The target is a MarR-family transcriptional regulator from Planctomycetota, or possibly one domain of it. Its site is mostly helical, with adjoining loops and a little strand, and mixes charged side chains with nonpolar ones.

Target sequence: MTPKDQLPMALRAAYLGLHRRSEACFAQHGVTADQLVLLATLSHGEALTQRELAQRMPSDPNTVRAMLVLLEEQGLVEREAHPTDARARMVALSPAGKRMFRKLHRAGEPIRVRMLEALGPRNTALLVKLLGRVAESLAPAAVAESLKSAPRTSTKRSKSNSSP

The starting design is an 87-residue minibinder: SELVSRLMNALKAALALFSDAEGEDAEKLREYLREMLEIAERAEGGDEEAAREAMRRAREVFERALREVGGNPEFEHTFRGLARFFQ

This is the structural model for those sequences.
């Protein structure tokens, strides 16, 4: 079997392993693994529109909208007015959301350490870059255009990829 | 019911958020949150009437929690979030 044929199955196996451990880790906190990804996406301090949030996770817009309702009910996110578009609303972590993300991030550390130990730091950094290229190549055209307009200095550095 | 399940998850999140909080207010909050969670858990899988009764009973506990510890600013976002279930 060639590397071209092996890649999809390898990605699936790695993702499913991560997903199972994450669900087991966070279930008792009342948060799903996908909700954690949403909190992590907001953890950099920026308020985002629902569209931007869906693109960065990534997730479909209806799923993001449903998760935001649940996270508001938990007091973990807040809505804010968009600075230049009155019809757009921004989403940010509340103070409780920031605290909860720190607790969830700490709880997930053993999973991240296990992956780092399996790969080593150099291979981890390389894998993150290569997975980013694959994700961009397979993204829909609308998402691909959004990625081209993203700030260049903050989203591609290996230091910013450490969570969850 | 979906509403009861959402309340259960919100209560679990609140208990996790304050699991290591110290002081009398935090202890009272956790007791109220556990009481609401027990009400919701007993109604899970029940019909619409069981769900409505659970929400009614949970509301009563929530209102007691607000009276006793609702003035504590550490709990503001949690109470604001939970209030959405009872409006």
């Amino acid at each position: 079997m060639t590397p071209k044929d092996q890649l999809p199955m390898a990605l699936r196996a790695a993702y499913l392993g991560l997903h199972r451990r994450s669900e087991a880790c966070f279930a008792q906190h009342g948060v799903t693994a996908d909700q954690l990804v949403l909190l992590a996406t907001l953890s950099h301090g920026e308020a985002l529109t629902q569209r931007e949030l869906a693109q960065r996770m990534p997730s479909d817009p209806n799923t993001v909208r449903a998760m935001l309702v649940l996270l508001e009910e938990q007091g973990l996110v807040e809505r804010e007015a968009h600075p230049t578009d009155a019809r757009a609303r921004m989403v940010a972590l509340s103070p409780a959301g920031k605290r909860m993300f720190r607790k969830l991030h700490r709880a997930g550390e053993p999973i991240r350490v296990r992956m780092l130990e399996a790969l080593g730091p150099r291979n981890t950094a390389l894998l993150v870059k290569l997975l980013g290229r694959v994700a961009e190549s397979l993204a829909p055209a609308a998402v691909a255009e959004s990625l081209k307009s993203a700030p260049r200095t903050s989203t591609k550095r290996s230091k910013s990829n450490s969570s969850p | 019911s979906e509403l009861v399940s959402r309340l259960m998850n919100a209560l679990k999140a609140a208990l996790a958020l304050f699991s290591d909080a110290e002081g009398e207010d935090a202890e009272k909050l956790r007791e109220y949150l556990r009481e609401m969670l027990e009400i919701a858990e007993r109604a899970e899988g029940g019909d619409e009437e069981a769900a409505r009764e659970a929400m009614r009973r949970a509301r009563e506990v929530f209102e007691r929690a607000l009276r006793e510890v609702g003035g504590n600013p550490e709990f503001e976002h949690t109470f604001r979030g939970l209030a959405r279930f009872f409006q």

The binder meets the site with its first helix, the following loop and its fourth helix. Each mutant is compared with the template, meaning the best design so far, and every edit is in the binder. All structures and binding effects here are computed, and none is measured.

## Mutant 1: position 20

The edit is tyrosine in place of Asp20, a loop residue that forms salt bridges with the target's Arg99 and Lys103. With this edit, the target is predicted to find the binder a far looser partner. No reliable pose emerges. The likely cause is that a bulky, neutral ring cannot replace a carboxylate between two positive charges.

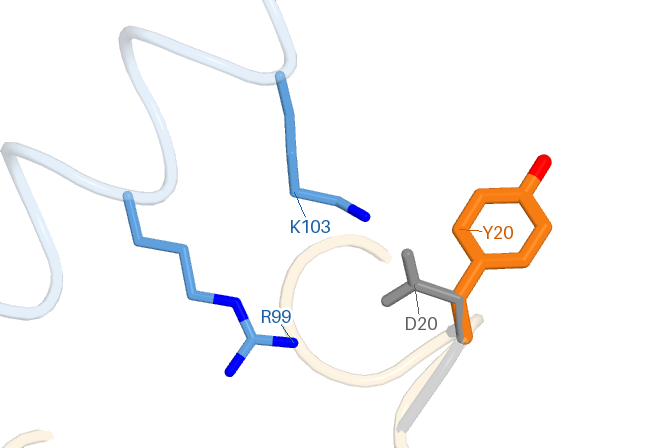
Tyrosine (orange) in place of Asp20 (gray), laid onto the template's pose, with target Arg99 and Lys103 (blue). Each close-up shows one of several predicted models, with close polar atoms joined by dashes; only those that persist from model to model count as bonds in the text.

## Mutant 2: position 6

Alanine goes in place of Arg6, which reaches from the first helix to lie against target Leu70 and pair with Glu73. Against the target, this mutant performs far worse than the template in prediction. Its placement is uncertain, plausibly because a methyl group supplies neither the charge nor the reach.

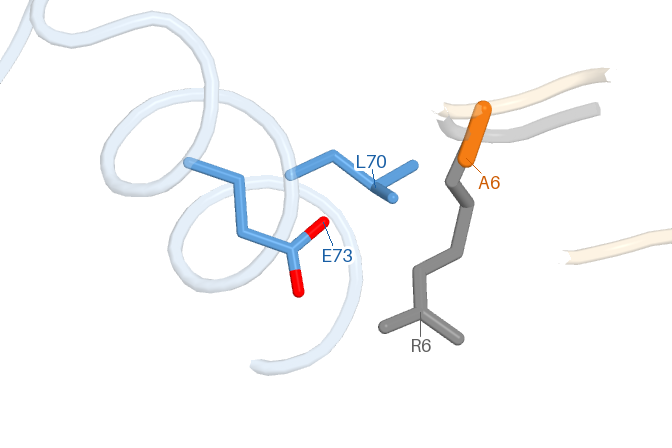
Alanine in place of Arg6, with target Leu70 and Glu73.

## Mutant 3: position 21

This mutant has tyrosine in place of Ala21, a loop residue that only grazes target Arg99. It seems from the modelling to bind about as strongly as the template. The tyrosine rests against Arg99 and hydrogen-bonds to it, but contacts with so exposed and flexible a side chain may be worth little.

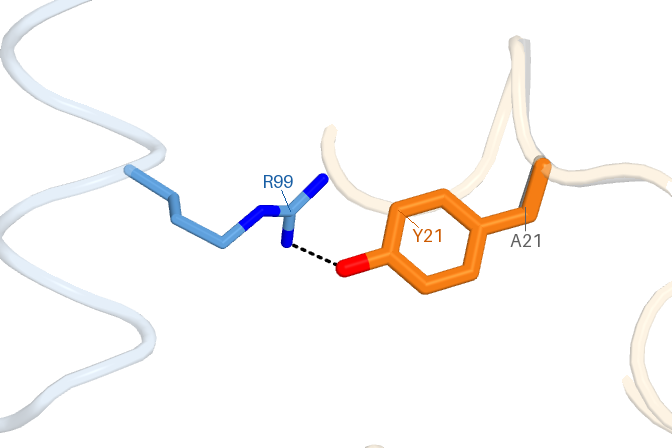
Tyrosine in place of Ala21, with target Arg99.

## Mutant 4: position 6

Here lysine stands in place of Arg6, the partner of target Leu70 and Glu73. Given this edit, the binder is expected to bind far worse. No dependable pose is found, although the positive charge remains. Arginine's longer reach and flat guanidinium, which can engage both oxygens of a carboxylate, probably matter.

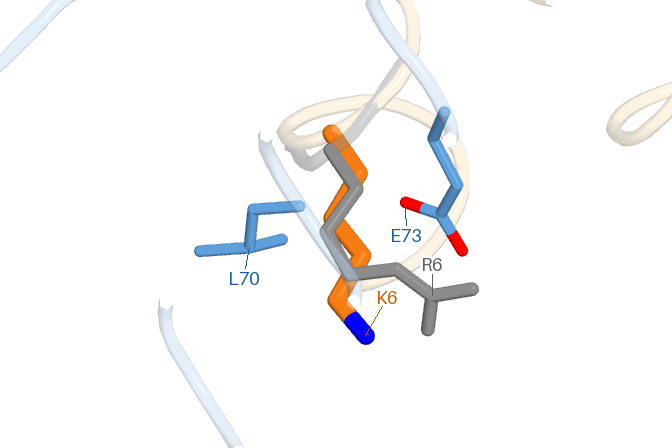
Lysine in place of Arg6, with target Leu70 and Glu73.

## Mutant 5: position 17

The edit is isoleucine in place of Leu17, which sits in the first helix against target Ala96, Arg99 and Met100, with a backbone hydrogen bond to Arg99. In the model, it renders the binder no more or less sticky.

Isoleucine keeps the packing on Arg99 and Met100 but loses Ala96 and the hydrogen bond. Meanwhile, binder Ala13 gains a backbone-to-backbone hydrogen bond with target His29, and binder Ala16 meets Met100. A hydrophobic side chain of the same size apparently serves as well.

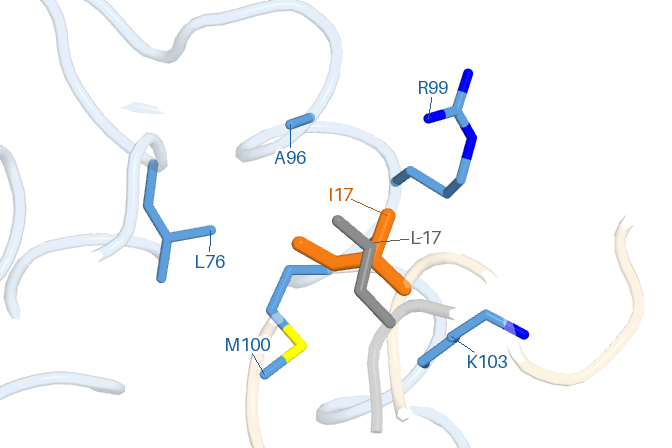
Isoleucine in place of Leu17, with target Leu76, Ala96, Arg99, Met100 and Lys103.

## Mutant 6: position 9

Alanine goes in place of Asn9, which brushes target Gly30 and Gln74 from the first helix. The target is predicted to find this mutant an unchanged partner. Alanine makes the same faint contacts, suggesting that the amide adds little.

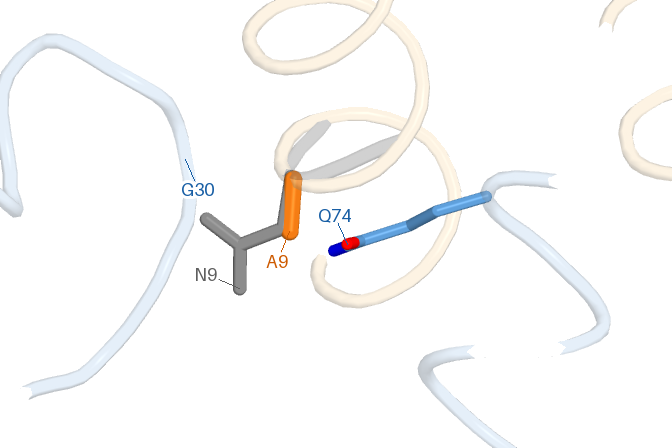
Alanine in place of Asn9, with target Gly30 and Gln74.

## Mutant 7: position 85

This mutant has tyrosine in place of Phe85, whose ring lies against target Glu73 from the fourth helix. Its computed performance is far worse than the template's, and it has no trustworthy pose. The only addition is a hydroxyl, which may crowd the interface or disturb the binder's own packing.

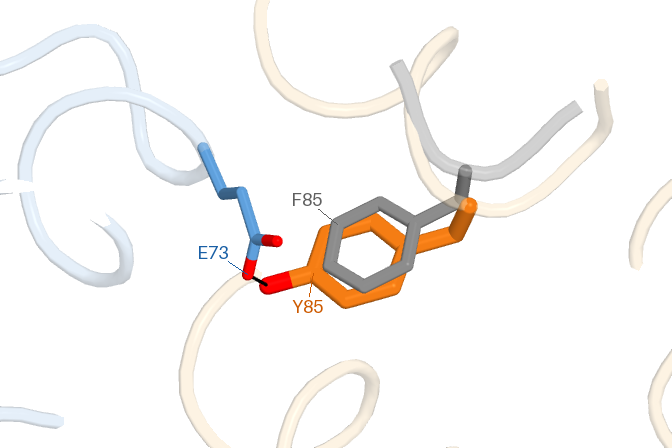
Tyrosine in place of Phe85, with target Glu73.

## Mutant 8: position 21

The edit is aspartate in place of Ala21, at the fringe of target Arg99. In prediction, this mutant appears to bind more strongly than the template. Asp21 forms a salt bridge with Arg99. Since tyrosine's hydrogen bond and packing brought no gain here, the complementary charge is the likely benefit. This mutant becomes the template.

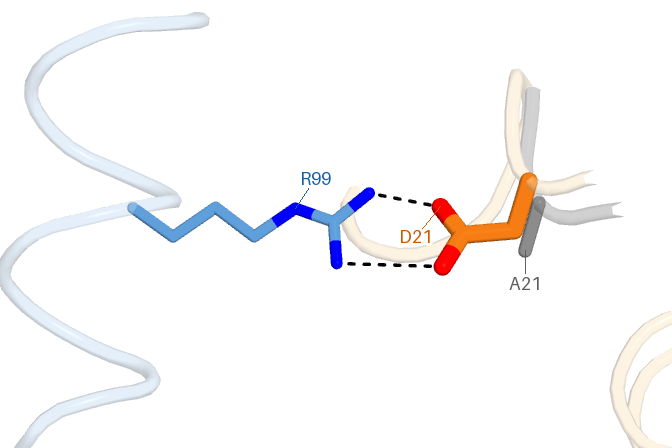
Aspartate in place of Ala21, with target Arg99.

## Mutant 9: position 77

Isoleucine goes in place of His77, which rests on target Ser94 and Pro95 from the fourth helix. With this edit, the binder is expected to bind far worse.

Isoleucine touches Gly75 and Ser94 but leaves Pro95. Binder Arg84 stops packing on target Glu73, while binder Leu17 gains a backbone hydrogen bond to Arg99. A flat ring may fit against the proline better than a branched chain does.

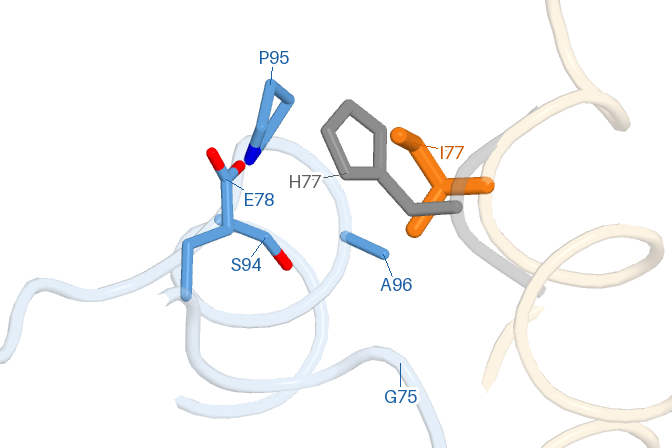
Isoleucine in place of His77, with target Gly75, Glu78, Ser94, Pro95 and Ala96.

## Mutant 10: position 6

Lysine in place of Arg6 returns, now alongside Asp21, with the arginine still engaging target Leu70 and Glu73 beforehand. The edit renders the modelled binder far less sticky. Again no pose is convincing, so the added salt bridge in the loop apparently cannot make up for this arginine.

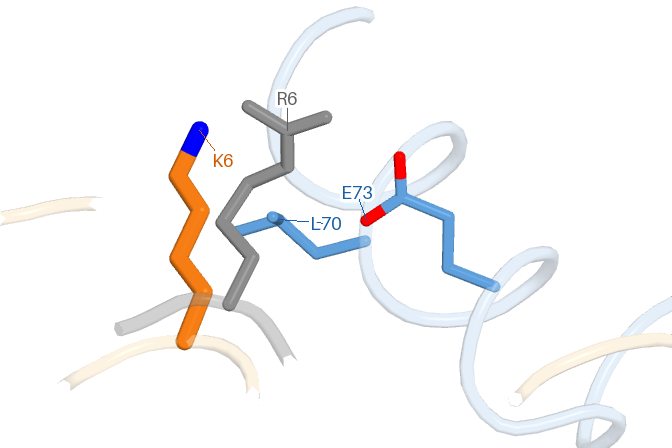
Lysine in place of Arg6, with target Leu70 and Glu73.

## Mutant 11: position 9

Alanine in place of Asn9 is also repeated on the Asp21 template, where the asparagine skims target Gly30 and Gln74. The target is predicted to find it much the same partner. The contacts stay faint, again suggesting that the amide is dispensable.

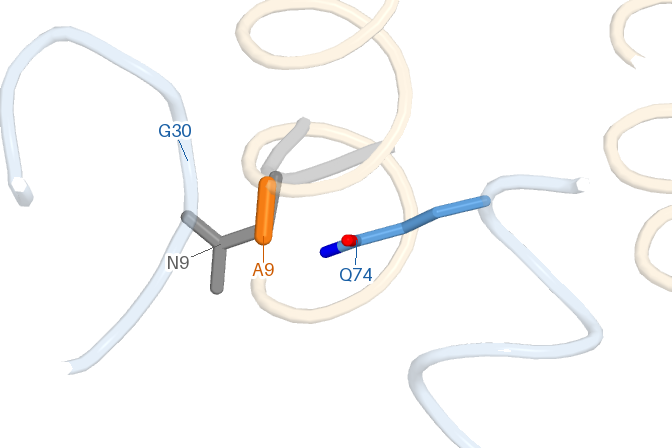
Alanine in place of Asn9, with target Gly30 and Gln74.

## Mutant 12: position 74

The edit is aspartate in place of Glu74, a fourth-helix residue in marginal contact with target Arg99. In the calculation, this mutant performs on par with the template. The shorter side chain has no lasting contact with the target, so the original touch probably contributes little.

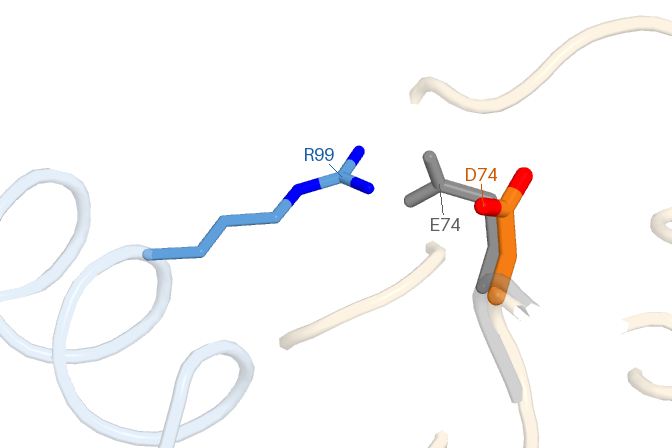
Aspartate in place of Glu74, with target Arg99.

## Mutant 13: position 16

This mutant has phenylalanine in place of Ala16, which sits in the first helix against target His29. The modelling suggests that it binds far more strongly than the template.

The ring keeps His29 and extends to Met100, Lys103 and Leu104, and the residue makes a backbone hydrogen bond to Lys103. Binder Lys12 also settles against His29, while binder Ala10 leaves Gln74. Phenylalanine likely fills a largely nonpolar hollow that alanine leaves open. This mutant, which retains Asp21, becomes the template.

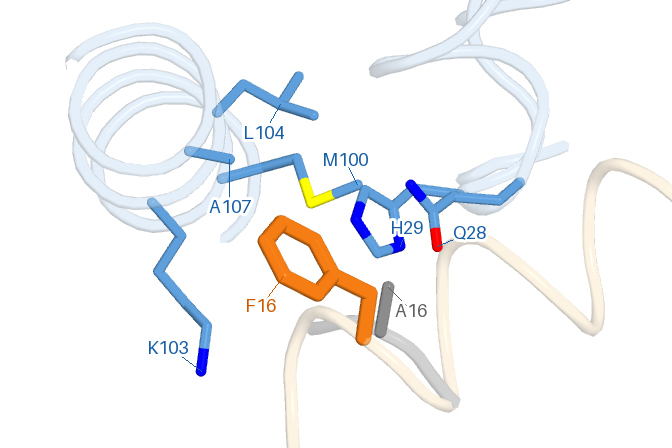
Phenylalanine in place of Ala16, with target Gln28, His29, Met100, Lys103, Leu104 and Ala107.

## Mutant 14: position 17

Alanine goes in place of Leu17, which in this template lies against target Arg99 and Met100. Given this edit, the binder is expected to bind far worse.

Alanine only grazes Arg99, Met100 and Lys103. Binder Phe16 loses its hydrogen bond to Lys103, and binder Ala13 leaves Gln74. Binder Ala10 regains Gln74 and His77 gains a hydrogen bond to target Glu78, apparently without compensating. As isoleucine was tolerated earlier, hydrophobic bulk seems to be the requirement.

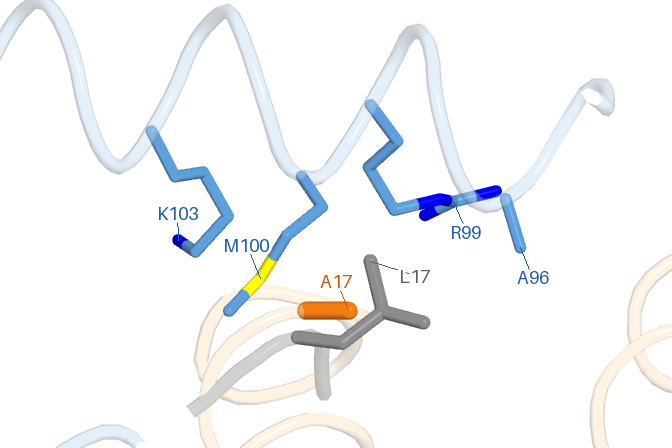
Alanine in place of Leu17, with target Ala96, Arg99, Met100 and Lys103.

## Mutant 15: position 18

The edit is leucine in place of Phe18, a first-helix residue that scarcely reaches target Arg99. In the model, it renders the binder far less sticky.

Leucine makes no persistent target contact. Binder Ala13 leaves Gln74, and binder His77 picks up Ala96. These small changes do not explain so large a loss; perhaps the ring supports the binder's own fold.

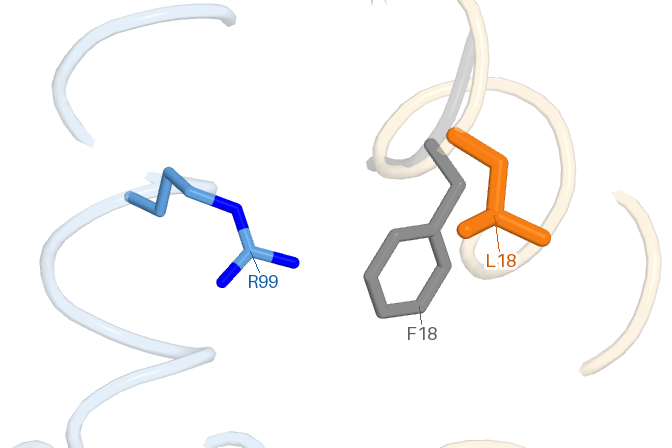
Leucine in place of Phe18, with target Arg99.

## Mutant 16: position 16

Methionine goes in place of Phe16, which contacts target His29, Met100, Lys103 and Leu104. The target is predicted to find this mutant a looser partner. Methionine keeps the other contacts, including the backbone hydrogen bond to Lys103, but misses Leu104. A slender, flexible chain probably fills the hollow less completely than a ring.

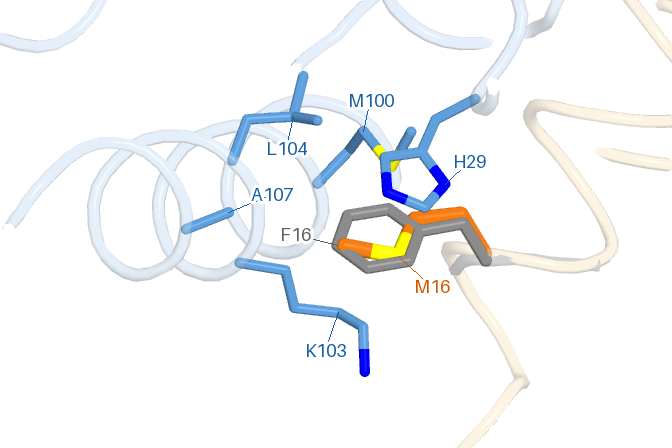
Methionine in place of Phe16, with target His29, Met100, Lys103, Leu104 and Ala107.

## Mutant 17: position 85

This mutant has arginine in place of Phe85, the ring beside target Glu73. Its predicted performance is far worse than the template's.

Arginine keeps the packing on Glu73 and adds a salt bridge to it, while binder Ala13 leaves Gln74. The contacts alone do not account for the drop. Together with the tyrosine result, it suggests that this position needs a wholly nonpolar side chain.

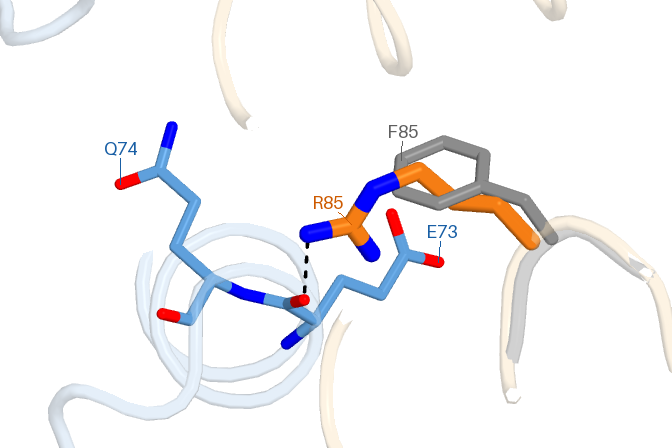
Arginine in place of Phe85, with target Glu73 and Gln74.

## The overall best and what the target favors

The best design is mutant 13, carrying aspartate in place of Ala21 and phenylalanine in place of Ala16. It is predicted to bind far better than the starting design, with a confidently modelled interface.

Final sequence: SELVSRLMNALKAALFLFSDDEGEDAEKLREYLREMLEIAERAEGGDEEAAREAMRRAREVFERALREVGGNPEFEHTFRGLARFFQ

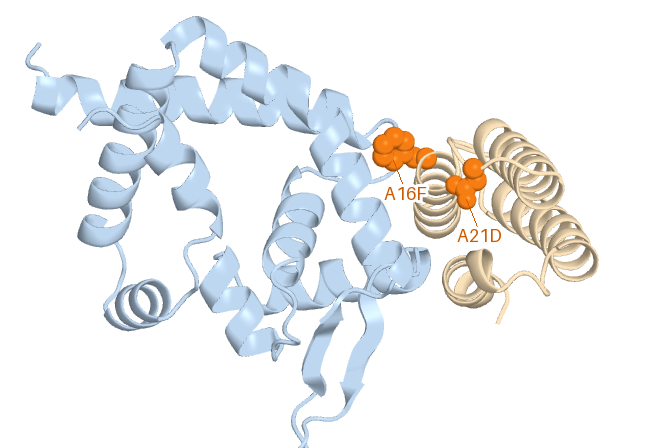
The whole final complex, with the target pale blue, the binder pale orange and the side chains that differ from the start as orange spheres.

The predictions favor hydrophobic bulk on the first helix, around target Met100. Binder position 16 does best with phenylalanine, spanning His29 to Leu104, and position 17 with leucine or isoleucine. Beside them, the loop should be acidic: in the final model, binder Asp20 pairs with target Lys103 and Asp21 with Arg99.

At the target's acidic patch, the predictions favor arginine at binder position 6 and phenylalanine at 85, both against Glu73. Binder Arg84 pairs with target Glu72, though it is never varied. Histidine at 77 suits the target's Ser94 and Pro95, and Phe18 is worth keeping despite its slight contact. Binder positions 9 and 74 tolerate the shorter side chains tried.

The edits to avoid, on these predictions, are lysine or alanine at 6, alanine at 17, leucine at 18, tyrosine at 20, isoleucine at 77, tyrosine or arginine at 85 and, less severely, methionine in place of Phe16.